# A minibinder against a dinitrogenase iron-molybdenum cofactor biosynthesis protein

The target was a dinitrogenase iron-molybdenum cofactor biosynthesis protein from Bacillota. Its binding site combined a strand with accessible backbone groups, hydrophobic side chains from the strands and neighbouring helices, several loops and the C-terminal tail.

Target sequence: MGYKVAVASSDGKVVNTHFGRALNFLIFEINEDGWEFLESRENRPACSYGEHSEGGLLYSAELLADCKIVLASMIGSGAIQVLEQKGIKAFAAAGYIDELLDRLVNPKIKI

Starting minibinder, 85 residues: MKEVTLKDAKKLLKILEKAIKKGKGFKKARKAIKDFFEKYPHFKESFAFSFGYVGYNLEELSEKALRIVIKDLIKYLKFQIKEMQ

The two are predicted to dock like this:
């Protein structure tokens, strides 16, 4: 029994896509033994050329309603608030997807 | 919630880069990071997640450990500044 993480990525390797501009989200499952890729979900982006729509945010938040975590390269305060109202924790994450997911399986302190 | 401004991000970046380059000013850098994280708690959480920092306390870090955090934070600030533009 695990939980789902959504990732905004254009290449499946790094977190490189703004939440509001994501054309799709890559969905992963996290459990005690590791993580696995589940599917790609097609999205209707909330943001185009810097503009933001509440309807687009609500669409994306509902699309990801079964996820506990969302990773994007950037995420605005409005999107964070909408996601949090649905119990979805959002991070403006940097780095390789596999490394970030590994940290969710086995959190570590870097010194 | 407040969104990180480009001005605040660039100001912090300058303080941190100067501390690393000069090898001094770490008391100022520690305070600047603390103030920035208090103003932008979501930024703090996202940085911690991205770089694997769990349960750390800036006030308890040795200067050696603080240098590591500063270098990582410089990388993260540069990434975020690029994403803002």
């Amino acid at each position: 029994m695990g939980y789902k993480v959504a990732v905004a990525s254009s290449d499946g390797k790094v977190v490189n896509t703004h939440f509001g501009r994501a054309l799709n989200f890559l969905i992963f499952e996290i459990n005690e033994d590791g993580w696995e890729f589940l599917e790609s979900r097609e999205n209707r982006p909330a943001c185009s050329y810097g503009e933001h729509s509440e309807g687009g945010l609500l669409y994306s938040a509902e699309l990801l309603a079964d996820c506990k975590i969302v990773l994007a390269s950037m995420i605005g305060s409005g999107a964070i608030q909408v996601l949090e109202q649905k119990g979805i924790k959002a991070f403006a994450a940097a780095g390789y997807i596999d490394e970030l997911l590994d940290r969710l399986v086995n959190p570590k302190i870097k010194i | 919630m407040k969104e990180v401004t480009l001005k605040d991000a660039k100001k912090l970046l300058k303080i941190l880069e100067k501390a690393i380059k000069k090898g001094k000013g770490f008391k100022k850098a520690r305070k600047a990071i603390k103030d920035f994280f208090e103003k932008y708690p979501h930024f703090k959480e996202s940085f911690a997640f991205s770089f694997g920092y769990v349960g750390y306390n800036l006030e308890e870090l040795s200067e050696k450990a603080l240098r590591i955090v500063i270098k990582d934070l410089i990388k993260y600030l540069k990434f975020q500044i690029k994403e803002m533009q």

The binder engaged this site mainly through its third and fourth helices. Each variant was made from, and compared with, the best design so far, called the baseline. All structures and binding outcomes here were predictions, with no experimental measurements behind them.

## The strand around target Ala92

Ser46Glu/Phe79Ser gave much lower predicted affinity. Binder Ser46, in helix 3, had rested against target Ala92 and hydrogen-bonded to its backbone, while Phe79, in helix 4, had covered target Ser73 and Ala94. The variant could not be placed reliably. Crowding a charge against the strand or removing the ring could each have been responsible.

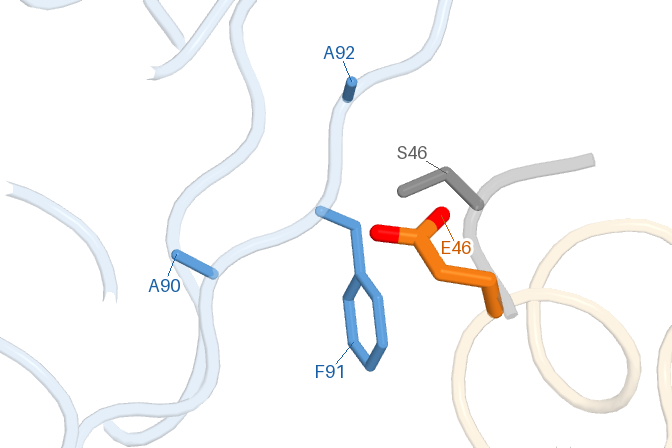
Ser46Glu is shown beside target Ala90, Phe91 and Ala92, with the old side chain gray, the new one orange and target residues blue. Each close-up shows one of several predicted models, with close polar atoms joined by dashes; the discussion ignores those that don't recur across predictions.

Glu45Phe/Ser46Leu/Ser50Ile was predicted to destabilize the complex greatly. Along helix 3, Glu45 had formed a salt bridge with target Lys89, and the serines had hydrogen-bonded to the backbone of target Ala92 and Ala94. Hydrocarbon side chains can make none of these bonds, which may explain why no dependable binding mode emerged.

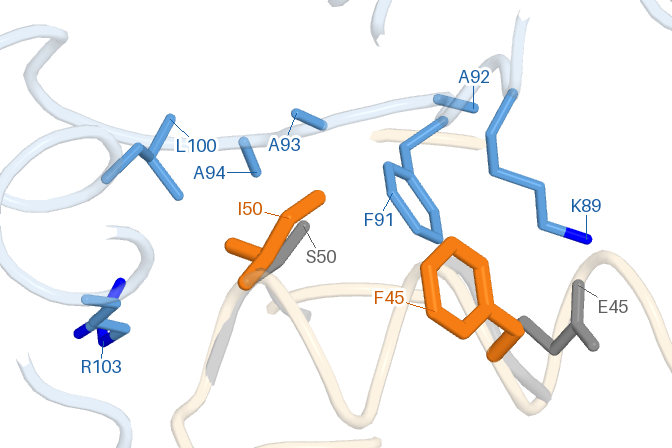
Ser50Ile and Glu45Phe are laid onto the earlier design's pose, near target Lys89, Ala92, Ala94 and Arg103.

With His42Ile/Phe51Asp, the modelled interaction got much weaker. Binder His42 had touched target Ile80 and hydrogen-bonded to the Ala90 backbone, whereas Phe51, also in helix 3, had only grazed target Arg103 and Lys110. The new arrangement was uncertain, and neither substitution could be blamed alone.

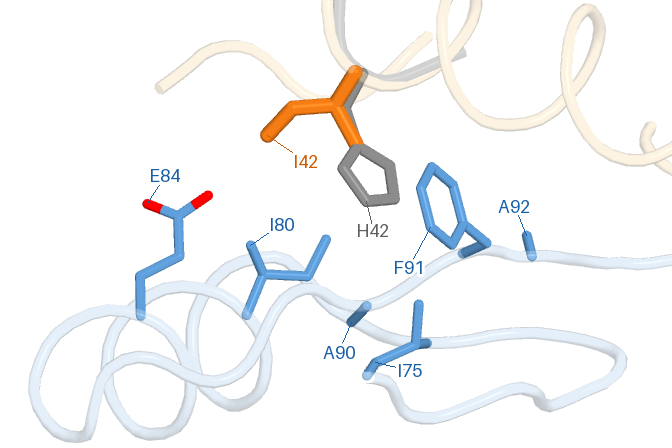
His42Ile is shown near target Ile75, Ile80, Ala90 and Phe91.

Tyr76Ile was far inferior by the score. From helix 4, the tyrosine had hydrogen-bonded to the backbone of target Ala92 and leaned on Ala94. With isoleucine, the binder found no convincing position, suggesting that the ring's reach, its hydroxyl or both mattered.

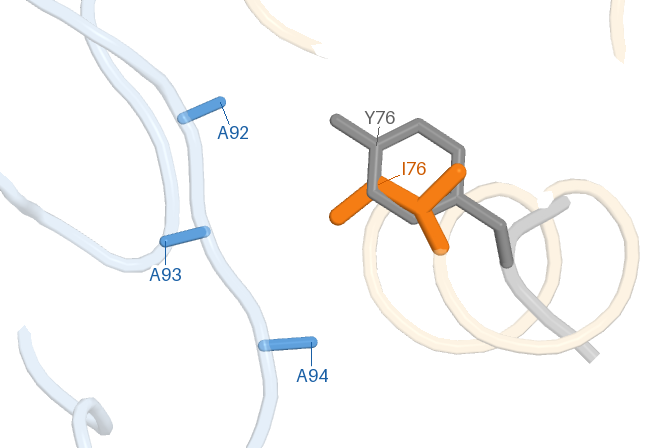
Tyr76Ile is shown beside target Ala92, Ala93 and Ala94.

## The hydrophobic surfaces beside target Phe91

Predicted affinity was much lower for Glu45Trp/Phe49Ile. Binder Phe49, in helix 3, had nestled among target Leu71, Phe91, Ala93, Leu100 and Leu104. A shorter, branched isoleucine probably filled that space poorly, and tryptophan could not preserve the salt bridge to target Lys89. No trustworthy structure was available to check either idea.

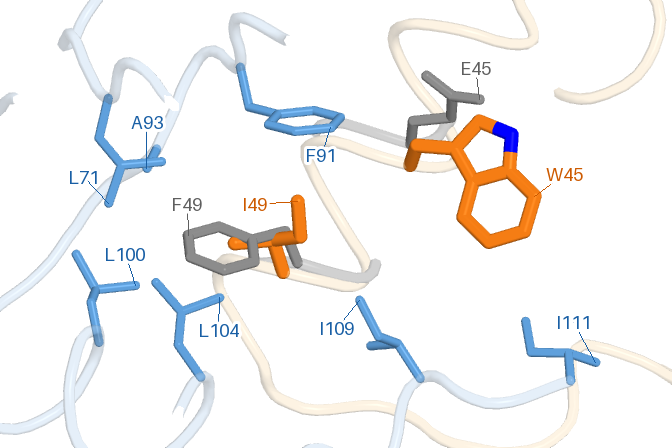
Phe49Ile and Glu45Trp are shown with target Leu71, Phe91, Leu100 and Leu104.

His42Phe was predicted to stabilize the complex and became the baseline. Phenylalanine gave up histidine's hydrogen bond but lay against target Ala90, Phe91 and Ala92 as well as Ile80. Broader nonpolar contact apparently outweighed the missing bond, even though binder Tyr53 and Asp72 also lost their contacts with target Lys110.

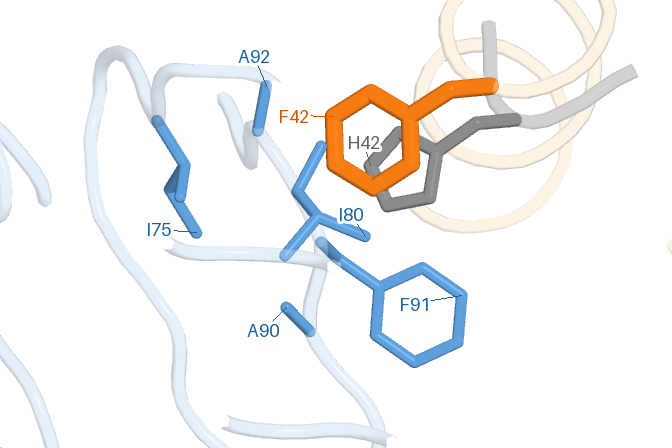
His42Phe is shown among target Ile80, Ala90, Phe91 and Ala92.

Ser50Trp/Val54Trp/Glu83Asn made the modelled interaction far weaker. Binder Ser50 had sat against target Ala94, and Glu83 had hydrogen-bonded to target Ser73 and touched Met74. Val54, in a binder loop, had no lasting partner. The variant's placement was unresolved, and tryptophan's bulk at position 50 was one plausible cause.

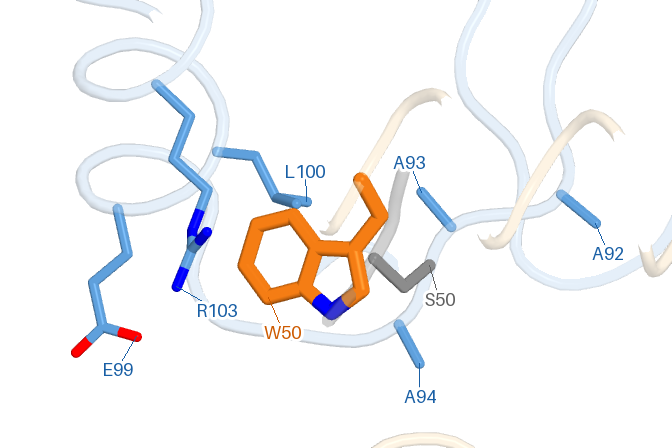
Ser50Trp is shown near target Ala93, Ala94, Leu100 and Arg103.

By the score, Met1Ser/Phe42Trp/Gln80Met was far inferior. Binder Trp42 reached target Ile75 and hydrogen-bonded to the Ala90 backbone. However, Ser1 kept little of methionine's contact with target Ser77 and Ile80, and Met80 traded a hydrogen bond to the target Ser73 backbone for contact with Met74. Binder Glu3, Ser46 and Phe49 each lost some contact too, so local gains may have come at a wider cost.

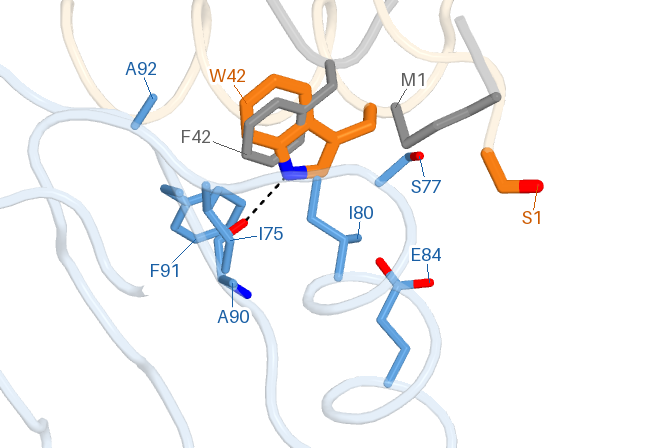
Phe42Trp and Met1Ser are shown with target Ile75, Ser77, Ile80 and Ala90.

## The target backbone and the interface rim

Glu3Ala/Ser50Asn lowered predicted affinity sharply. Near the binder's N-terminus, alanine removed Glu3's hydrogen bonds to target Ser77. Asn50 added a bond to the target Ala92 backbone and contacts with the target's tail returned, but binder Tyr76, Gln80 and Glu83 each lost a contact. The loosening at the N-terminus or along helix 4 may have outweighed the additions.

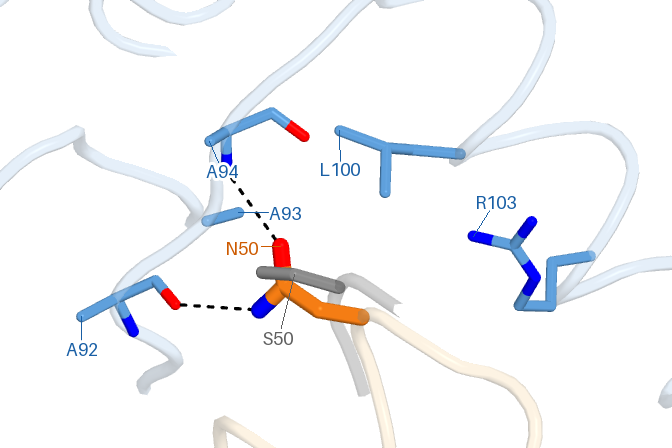
Ser50Asn is shown beside target Ala92, Ala93, Ala94 and Arg103.

Phe42Trp/Gln80Gly/Glu83His was predicted to destabilize the complex severely. Binder Trp42 again gained contact with target Ile75 and a bond to the Ala90 backbone. In helix 4, Gly80 and His83 lacked their predecessors' hydrogen bonds to target Ser73, and positions 83 and 84 let go of target Met74. Glycine also tends to destabilize helices, so tryptophan was not necessarily at fault.

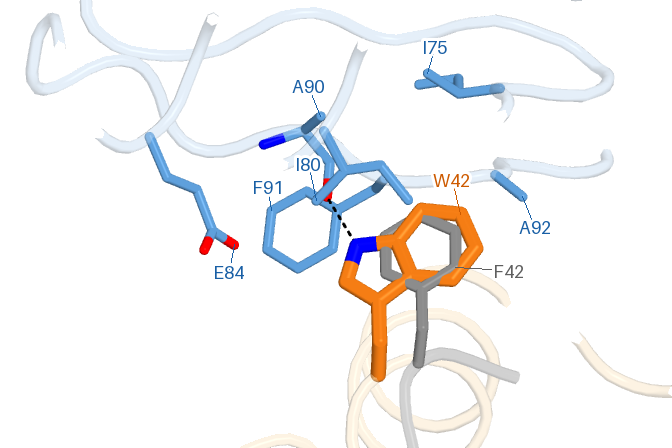
Phe42Trp is shown among target Ile75, Ile80, Ala90, Phe91 and Ala92.

The modelled interaction became much weaker with Ser46Ile. The serine's hydrogen bond to the target Ala92 backbone was no longer possible, and the binder could not be positioned with confidence. Consistent with the earlier glutamate and leucine variants, this spot seemed to need a small hydrogen-bonding side chain.

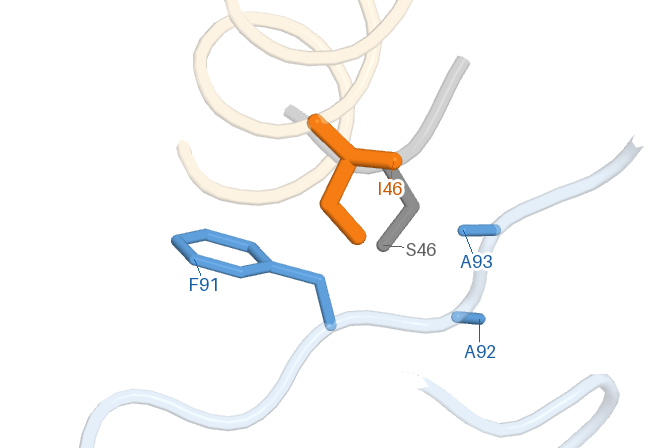
Ser46Ile is shown beside target Phe91, Ala92 and Ala93.

## The leucine-lined patch, the target's tail and the periphery

Phe42Tyr/Phe49Met/Met84Ala had far lower predicted affinity. It added a hydroxyl to the ring facing target Ile80, replaced the ring among the target's leucines with a flexible chain, and shortened a side chain that had touched target Met74. Without a reliable complex, these effects could not be separated.

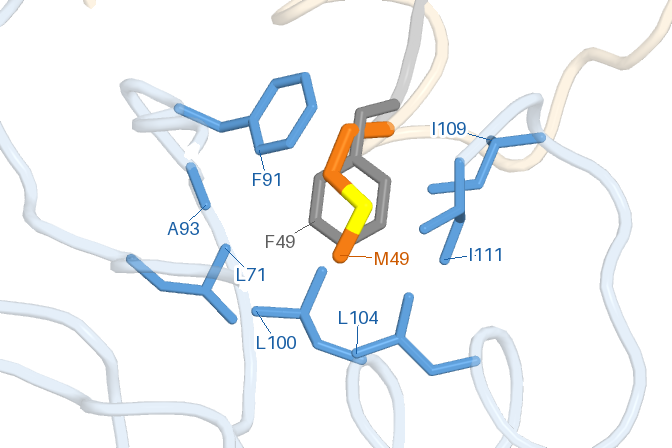
Phe49Met is shown with target Leu71, Phe91, Leu100 and Leu104.

Val54Glu/Glu83Gln was superior by the score, and both substitutions joined Phe42 in the baseline. Binder Glu54 reached target Ile109, where valine had made no steady contact. Gln83 kept glutamate's interactions with target Ser73 and Met74, suggesting that charge was unnecessary there, although binder Met84 lost touch with Met74. Either substitution could have supplied the gain.

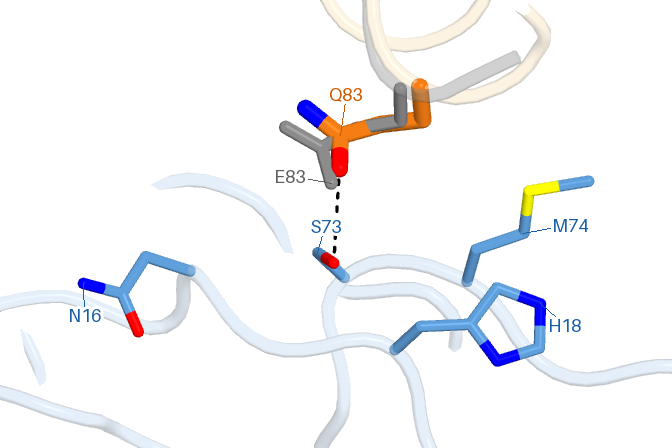
Glu83Gln is shown near target Asn16, His18, Ser73 and Met74.

Lys34Leu left predicted affinity essentially unchanged and was not kept. Neither side chain at this helix 2 position made lasting contact with the target, which probably explained the indifference.

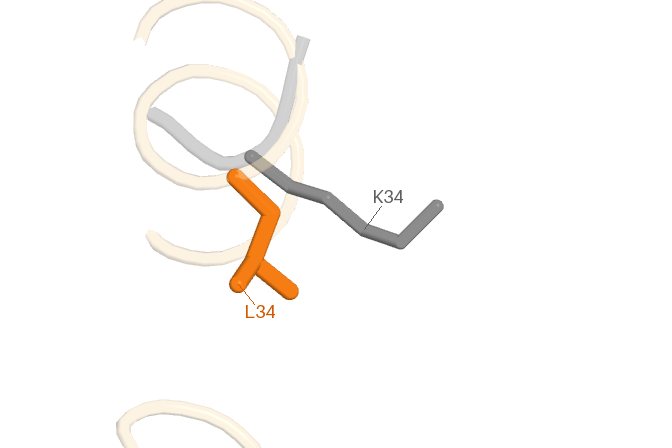
Lys34Leu is shown with no target residue close enough to be drawn.

With Lys24Thr/Ala48Asp/Phe51Tyr, the modelled interaction got stronger, and all three substitutions were carried forward. Binder positions 24, in a loop, and 48, in helix 3, had no steady target contact before or after, and Tyr51 went only as far as brushing target Arg103 and Lys110. These contacts did not explain the gain. The effect may have been indirect, since binder Gly52 regained a backbone-to-backbone hydrogen bond with target Lys110, and binder Tyr53 settled against Lys110 and Ile111.

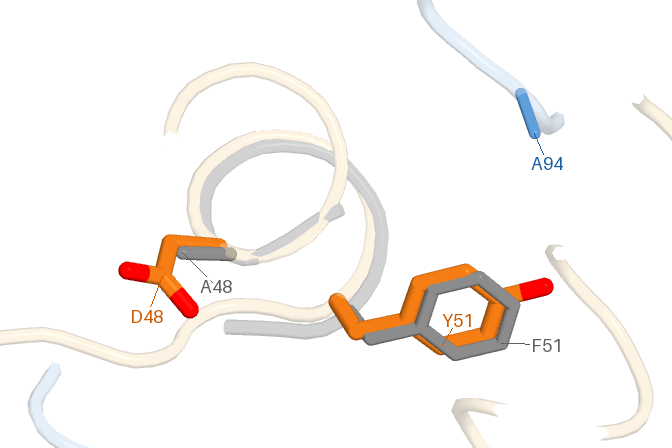
Phe51Tyr and Ala48Asp are shown with target Ala94.

Phe42Met/Phe49Ala/Leu61Ser was predicted to destabilize the complex greatly. It removed both binder rings that had touched target Phe91, along with a loop leucine that had met target Ile111. No well-defined complex resulted, plausibly because so much hydrophobic surface was gone.

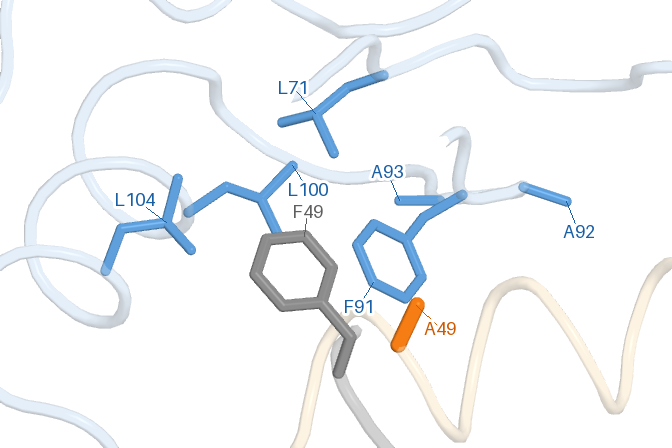
Phe49Ala is shown among target Leu71, Phe91, Ala93, Leu100 and Leu104.

## The interface as a whole

The best design carried Lys24Thr/His42Phe/Ala48Asp/Phe51Tyr/Val54Glu/Glu83Gln. Its predicted affinity was far higher than the starting design's, and its interface was modelled with confidence.

Final sequence: MKEVTLKDAKKLLKILEKAIKKGTGFKKARKAIKDFFEKYPFFKESFDFSYGYEGYNLEELSEKALRIVIKDLIKYLKFQIKQMQ

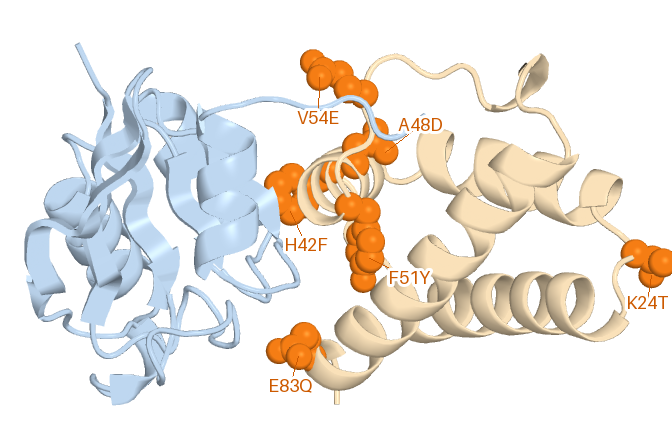
The whole final complex is shown with the target pale blue, the binder pale orange and the side chains that differ from the start as orange spheres.

The predictions favored phenylalanine at binder position 42, against target Ile80 and the strand, and at 49, among target Phe91 and the leucines. They also favored hydrogen bonds to the target backbone, from small serines at 46 and 50 and a long-reaching tyrosine at 76. The evidence was cleanest at positions 42, 46 and 76, each of which was changed alone.

Around that core, the favored design kept binder Met1 and Glu3 beside target Ser77, acidic Glu45 and Asp72 opposite target Lys89 and Lys110, and Phe79 with polar Gln80 and Gln83 beside target Ser73. Its loop after helix 3 lay along the target's tail.

The predictions argued against enlarging the serines, removing the core rings or giving up polar contacts at the rim, though much of that evidence came from combined substitutions. Extra contacts from tryptophan at 42 or asparagine at 50 were not enough in variants that lost contacts elsewhere.